# Nanobody substitutions at the surface of molybdopterin synthase

Our target was the molybdopterin synthase catalytic subunit from Thermodesulfobacteriaceae.

Target sequence: MVFKDYQAYLEKKEELTKKLLGKFGCVVEFNGFVREYDLKGGEVVPAEGMFIKDEVFNYLEDIRKNTIEKFGLIEVIIYHNQGFLKVGDRVTGFAIFAKHRYEAFEALQYLINEVKKYH

Starting nanobody, numbered sequentially along the chain: QVQLVESGGGLVQAGGSLRLSCAASGFTSSDALTGWYRQAPGKQRELVAAISDGGETFYGDSVKGRFTISRGNAKNTVYLQMNSLSVEDTAVYYCARFRPGIAILLSEAPVGYWGQGTQVTVSS

Backbone model:
Amino acid sequence: MVFKDYQAYLEKKEELTKKLLGKFGCVVEFNGFVREYDLKGGEVVPAEGMFIKDEVFNYLEDIRKNTIEKFGLIEVIIYHNQGFLKVGDRVTGFAIFAKHRYEAFEALQYLINEVKKYH
Amino acid sequence: QVQLVESGGGLVQAGGSLRLSCAASGFTSSDALTGWYRQAPGKQRELVAAISDGGETFYGDSVKGRFTISRGNAKNTVYLQMNSLSVEDTAVYYCARFRPGIAILLSEAPVGYWGQGTQVTVSS
């Protein structure tokens, strides 16, 4: 489940927490934001923001399903922003429901890397 | 050969207006982000405005409300309407076409092509 609206993502996360109670041993969450600085040729510079095309959503459902399958997870939900984003804007939200923490940590790294291929 | 050609620069009195044009030639893709940068003497080049292929727009804080970026019907031309000009707007203005990508960090200036620049001078 991939969300363009952060409030809908939060509501689904709460719903899944109740629905899957007893099945997961952990939930790992990640939140990505636009920082006040960027790196340009290894040099720290003030951030000017970013632009994200709507077509990012063409890939996220497959990334989500692949992540679940690869690591044997219970569920993954994804929030992603789009358009012109300014400093402090939320870019991503991930929630990984897993039996044990080890696969959840590995899955988070994989998920971040897969999504960043489109950044 | 891909080229971006700016036009419409010149001398204008404070409070006046200018319209810059950026004509692209030698490529057919419209999936790239297009923007206007400016560089005043002794300053770093800064992003002034940008427009996506879907018509979404961005404006730097110093020009918001005064400048308008738009795309022409021919899709290979981008305009920058500059109103209420002041001496601080004096700079060389560059048209830029960003490298294609789903996500673009504006501060990285991932510009694939630059124009030659057009001088805008605002006199008091």
């Amino acid at each position: 489940m991939v969300f363009k609206d952060y409030q809908a993502y939060l509501e689904k996360k709460e719903e899944l927490t109740k629905k899957l109670l007893g099945k997961f041993g952990c939930v790992v969450e990640f939140n990505g934001f636009v920082r006040e600085y960027d790196l340009k040729g290894g040099e720290v510079v003030p951030a000017e923001g970013m632009f994200i095309k709507d077509e990012v959503f063409n890939y996220l459902e497959d990334i989500r399903k692949n992540t679940i399958e690869k690591f044997g997870l219970i569920e993954v939900i994804i929030y992603h922003n789009q358009g012109f984003l300014k400093v402090g804007d939320r870019v991503t939200g991930f929630a990984i429901f897993a039996k044990h923490r080890y696969e959840a940590f590995e899955a988070l790294q994989y998920l971040i890397n897969e999504v960043k291929k489109y950044h | 050969q891909v080229q971006l050609v700016e036009s419409g620069g010149g001398l204008v009195q404070a409070g006046g207006s200018l319209r810059l044009s950026c004509a692209a030639s030698g490529f057919t893709s419209s999936d790239a982000l297009t923007g206007w940068y400016r560089q005043a003497p002794g300053k770093q080049r800064e992003l002034v405005a940008a427009i996506s292929d879907g018509g979404e727009t961005f404006y730097g804080d110093s020009v918001k409300g005064r400048f308008t970026i738009s795309r022409g019907n021919a899709k290979n031309t981008v305009y920058l309407q500059m109103n209420s000009l002041s001496v601080e707007d004096t700079a060389v203005y560059y048209c830029a076409r960003f490298r294609p990508g789903i996500a673009i960090l504006l501060s990285e200036a991932p510009v694939g092509y630059w124009g030659q620049g057009t001088q805008v001078t605002v006199s008091s």

Every structure here was predicted, and every effect on binding was a model's judgment of the interface rather than a measurement.

## CDR3 and CDR2 along the target's strand and loops

We begin with G101W in the binder's CDR3, where glycine had only grazed target Lys53. This substitution was computed to be unfavorable, and the starting design remained the current lead. The candidate could not be placed reliably on the target, so we can only suspect that the loop needed glycine's flexibility or small size.

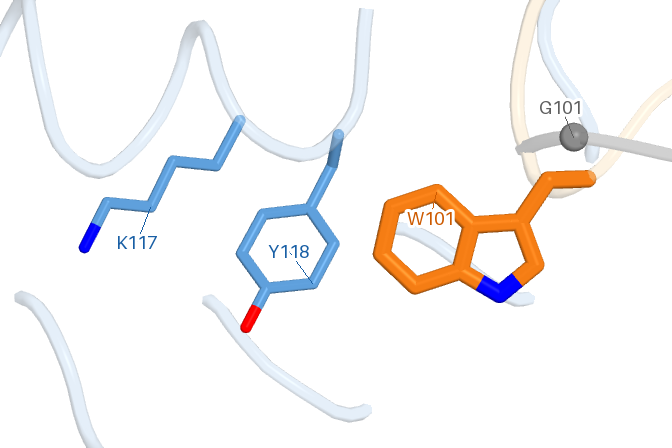
G101W near target Lys117 and Tyr118, with the old residue in gray, the new in orange and the target's residues in blue. The close-ups each come from a single predicted structure, whose polar contacts are dashed; the text goes by what most predictions agree on, which may be fewer bonds.

I104K changed a CDR3 isoleucine whose backbone hydrogen-bonded to that of target Phe51. It was computed to be strongly unfavorable and was set aside. No dependable pose emerged. Isoleucine suits an extended backbone, so a flexible, charged lysine may have undermined the pairing.

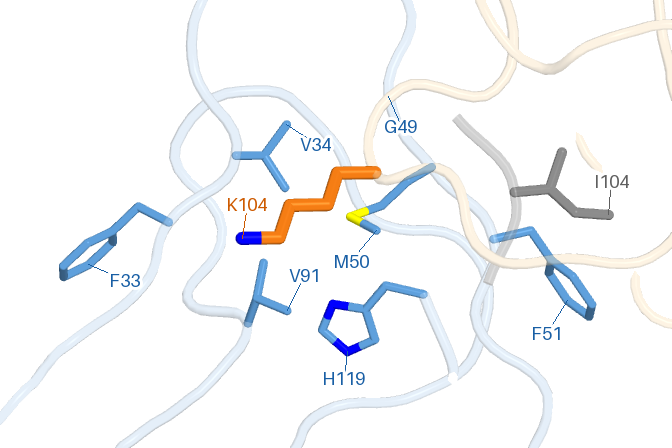
I104K laid onto the earlier pose, near target Phe33, Met50, Phe51 and His119.

Over in CDR2, E56N replaced a glutamate resting against target Phe84. This candidate was computed to be strongly favorable and became the current lead. Asparagine still lay against the ring, probably a better neighbor for it than a charged carboxylate. Elsewhere, binder Leu47 reached target Glu48 as binder Ser107 left it, and binder Leu105 met target Asp38 and Ala47.

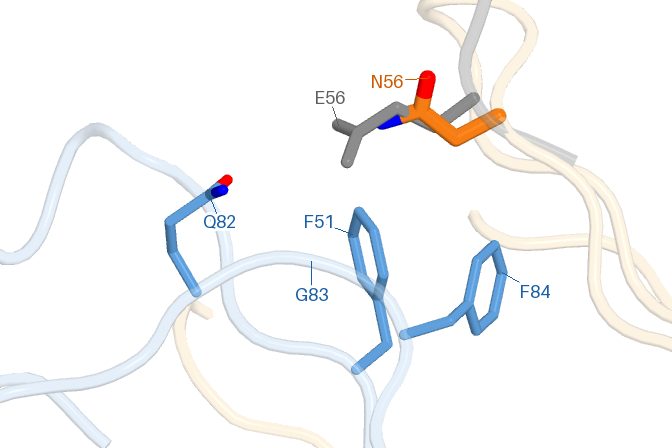
E56N beside target Phe51, Gln82, Gly83 and Phe84.

With Asn56 in place, A109L enlarged a CDR3 alanine that touched target Lys40. The result was computed to be highly unfavorable, so alanine stayed. The model found no convincing arrangement for the complex; perhaps there was too little room for leucine.

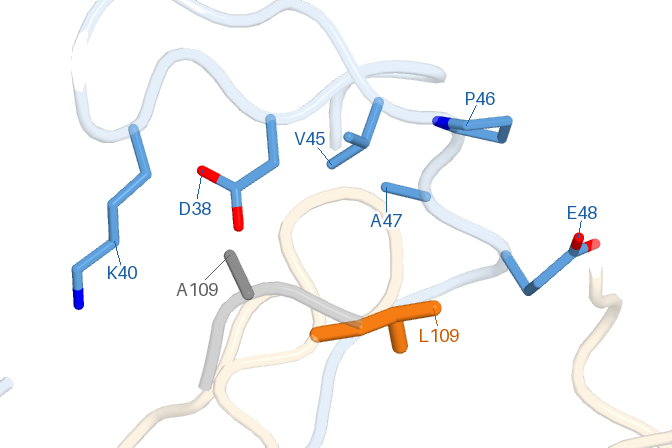
A109L superimposed on the earlier pose, near target Asp38, Lys40 and Val45.

## Around target Phe51, Phe84 and His119

In CDR1, L33A shortened a leucine that lay against both Phe51 and Phe84 of the target. Trimming it was computed to be strongly unfavorable, and the current lead stood. Alanine scarcely reached Phe51 and no longer met Phe84. Contacts appeared elsewhere, including a backbone hydrogen bond between binder Asp31 and target Lys53, but apparently could not replace a hydrophobic bridge between the rings.

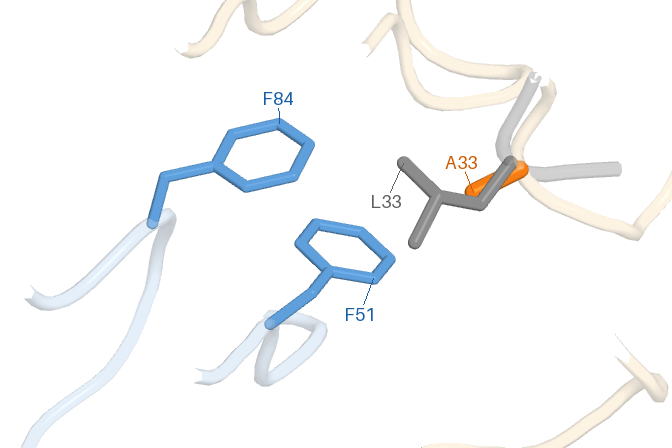
L33A facing target Phe51 and Phe84.

Binder Ala103, in CDR3, sat against target His119. The substitution A103R was computed to be very unfavorable and was dropped. Arginine still touched the histidine, but binder Leu106 lost its backbone hydrogen bond with target Glu48. Accommodating a long, charged side chain may have pulled the loop out of alignment.

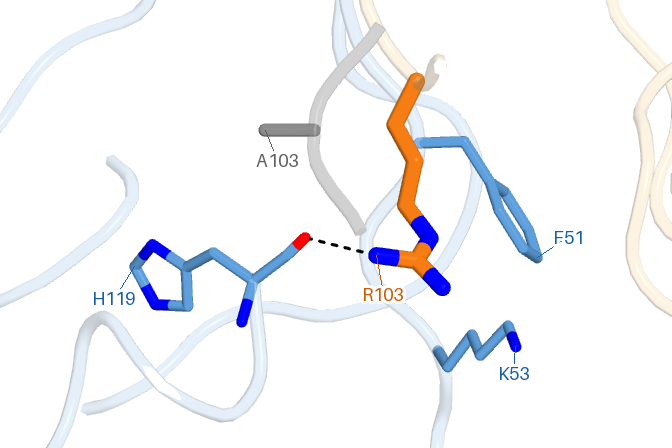
A103R near target Phe51, Lys53 and His119, with the old binder laid onto the new pose.

S52Y put an aromatic ring in CDR2, where serine had contacted target Phe51. It was computed to be roughly neutral, so serine was retained. Tyrosine reached target Phe51, Lys53 and Phe84, and Lys53 gained a salt bridge with binder Asp31 and a hydrogen bond with the backbone of binder Gly101. However, Asp31 also approached target Glu55, and that repulsion may have offset the gains.

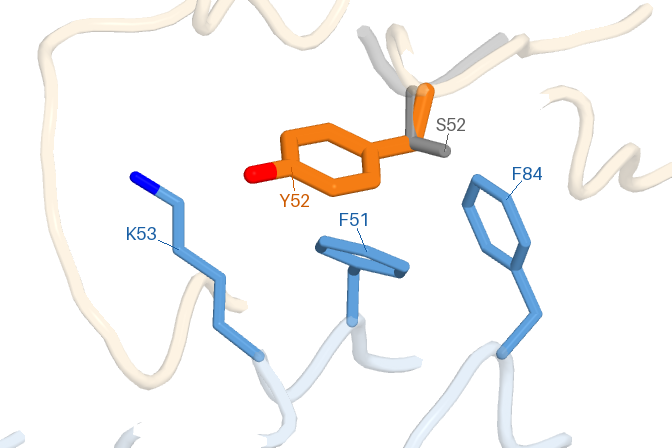
S52Y among target Phe51, Lys53 and Phe84.

## Around target Asp38, Met50 and the neighboring loops

L105F exchanged a CDR3 leucine nestled against target Asp38, Ala47 and Met50. The swap was computed to make little difference and was not carried forward. Phenylalanine kept Asp38 and Met50 while trading Ala47 for target Arg35, suggesting that either hydrophobic side chain could fill this space.

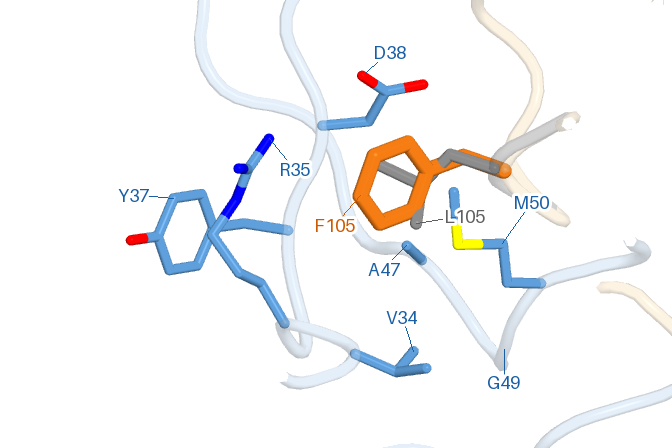
L105F with target Arg35, Asp38, Ala47 and Met50.

Back in CDR2, binder Phe58 leaned on target Phe84. Its replacement in F58M was computed to be strongly unfavorable, leaving the current lead unchanged. Methionine still touched Phe84, although binder Leu47 lost contact with target Glu48. A flexible chain was probably a poor stand-in for one ring packed against another.

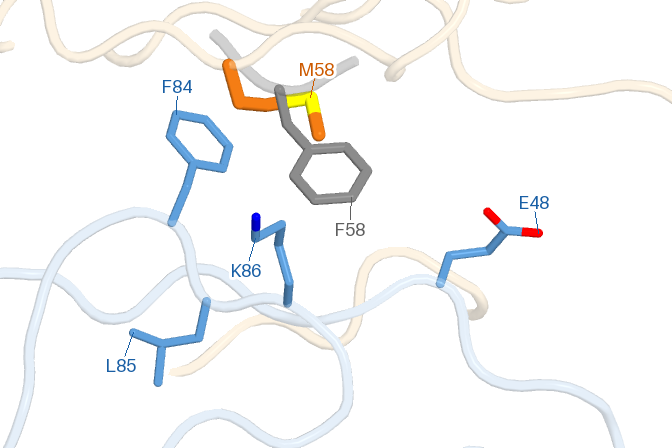
F58M near target Glu48, Phe84, Leu85 and Lys86.

F58S put a small, polar residue at that same contact with target Phe84. This candidate, too, was computed to be strongly unfavorable, and phenylalanine stayed. Serine remained in touch with Phe84, while binder Leu105 slipped away from target Asp38 and Ala47. Together, the two candidates suggested that the aromatic surface mattered more than simply making contact.

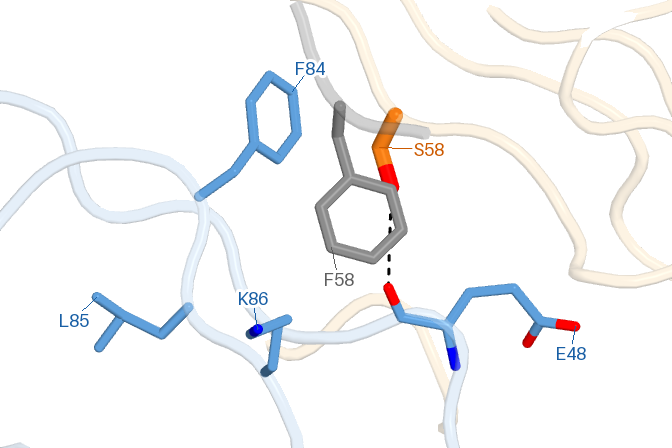
F58S near target Glu48, Phe84, Leu85 and Lys86.

S107T added a methyl group to a CDR3 serine that hydrogen-bonded to target Asp38 and fitted against both it and target Ala47. The addition was computed to be unfavorable and was not kept. Threonine held on to Ala47 alone. It still had a hydroxyl, but branching likely turned that group away from the aspartate.

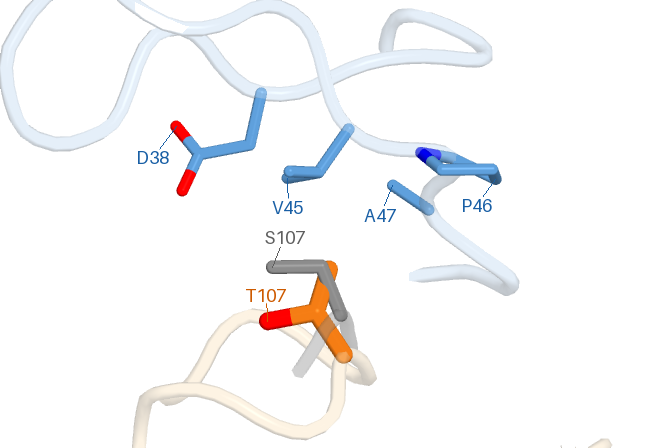
S107T beside target Asp38, Val45, Pro46 and Ala47.

A103D brings us back to the binder alanine against target His119. Aspartate here was computed to be highly unfavorable, and the current lead held. There was no trustworthy pose to inspect. Since both charges had fared badly at this position, the likeliest reading was a preference for something small and uncharged.

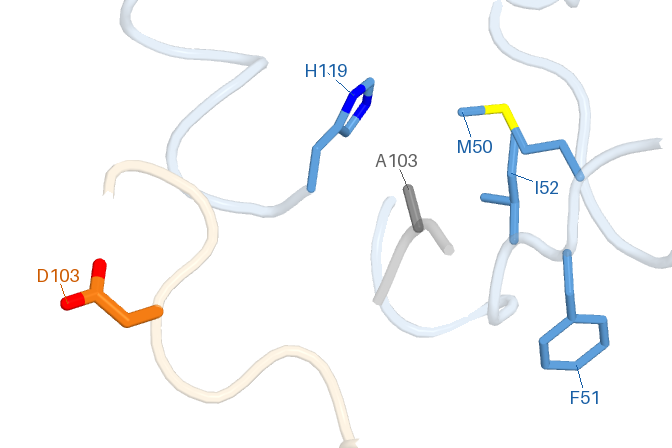
A103D laid onto the earlier pose, near target Met50, Phe51, Ile52 and His119.

## The flanks of CDR3

I102L moved the branch point of a side chain that touched target Val56 and Tyr118, at a position whose backbone paired with target Lys53. It was computed to be favorable and joined E56N in the current lead. Leucine preserved those interactions and also packed against target Lys53, Glu55 and Tyr59, so its shape seemed to fit this largely helical patch better. Meanwhile, binder Ser52 met target Phe84, and binder Glu108 reached target Lys40 and Val45.

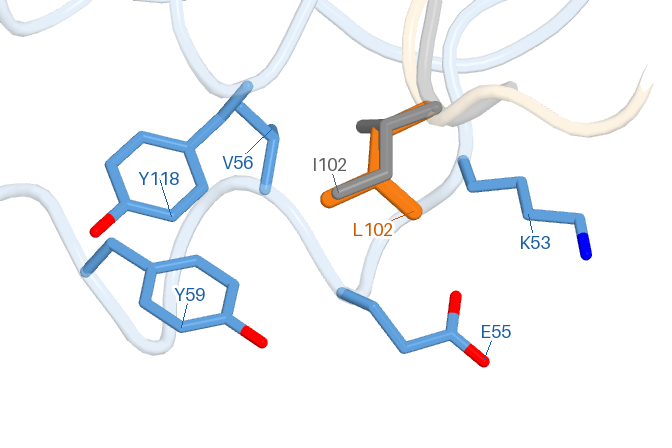
I102L among target Lys53, Glu55, Val56, Tyr59 and Tyr118.

Across the loop, P110N replaced a proline that only brushed target Asp38. This substitution was computed to be favorable, and the current lead took it on. Asparagine hydrogen-bonded to Asp38, and the gain plausibly came from offering the carboxylate a donor, which proline lacks. Binder Leu47 also gained a backbone hydrogen bond to target Glu48, while binder Glu108 let go of target Lys40.

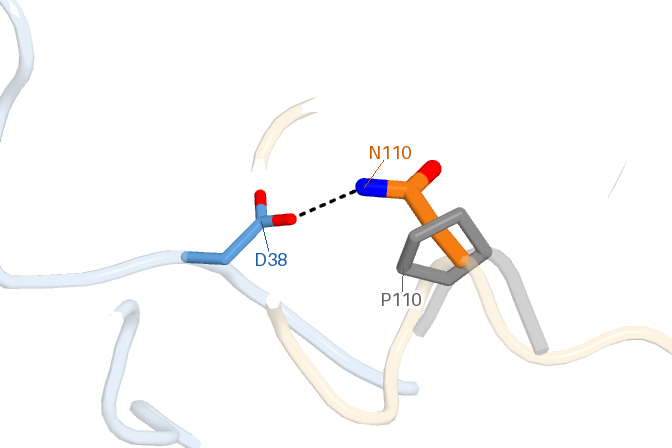
P110N next to target Asp38.

L102Q altered the binder leucine lying against target Lys53, Glu55, Val56, Tyr59 and Tyr118. Glutamine was computed to be unfavorable, so leucine remained. The backbone hydrogen bond survived, but packing shrank to Lys53 and Tyr118, and losses elsewhere included the salt bridge from binder Asp53 to target Lys53. A polar amide presumably suited this hydrophobic patch less well.

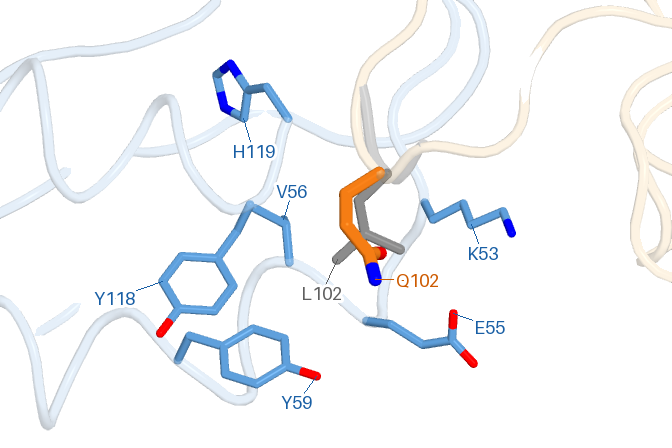
L102Q among target Lys53, Glu55, Val56, Tyr59, Tyr118 and His119.

## The whole interface

The best candidate carried E56N, I102L and P110N. It was computed to be far more favorable than the starting design, and its interface was predicted with confidence.

Its sequence: QVQLVESGGGLVQAGGSLRLSCAASGFTSSDALTGWYRQAPGKQRELVAAISDGGNTFYGDSVKGRFTISRGNAKNTVYLQMNSLSVEDTAVYYCARFRPGLAILLSEANVGYWGQGTQVTVSS

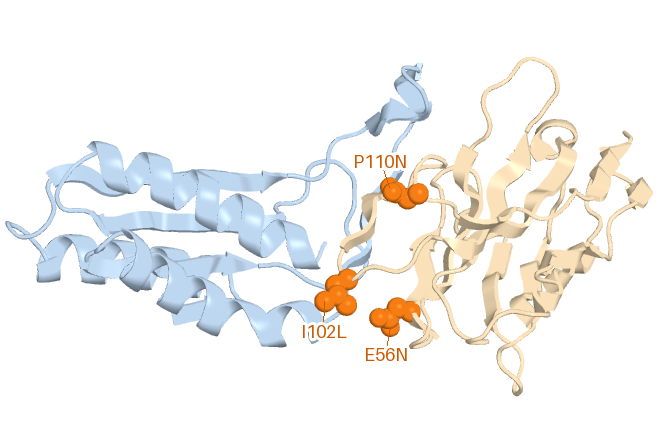
The final complex, with the target in pale blue, the binder in pale orange and the side chains that differ from the start as orange spheres.

So what did this target want from a binder? The predictions favored a CDR3 whose backbone, at positions 102, 104 and 106, paired with the target from Glu48 to Lys53. Along that stretch they preferred glycine at 101, leucine at 102, a small alanine at 103 and isoleucine at 104, while 105 accepted leucine or phenylalanine. Facing target Asp38, they favored the hydrogen-bond donors Ser107 and Asn110, with a compact alanine at 109.

Around target Phe51 and Phe84, the predictions favored a hydrophobic leucine at binder position 33, an aromatic ring at 58 and a neutral amide at 56. Extra bulk at 52 brought no predicted benefit. They argued against large side chains at 101 and 109, charge at 56, 103 and 104, a polar residue at 102, branching at 107, and giving up the hydrophobic surface of binder Leu33 or Phe58.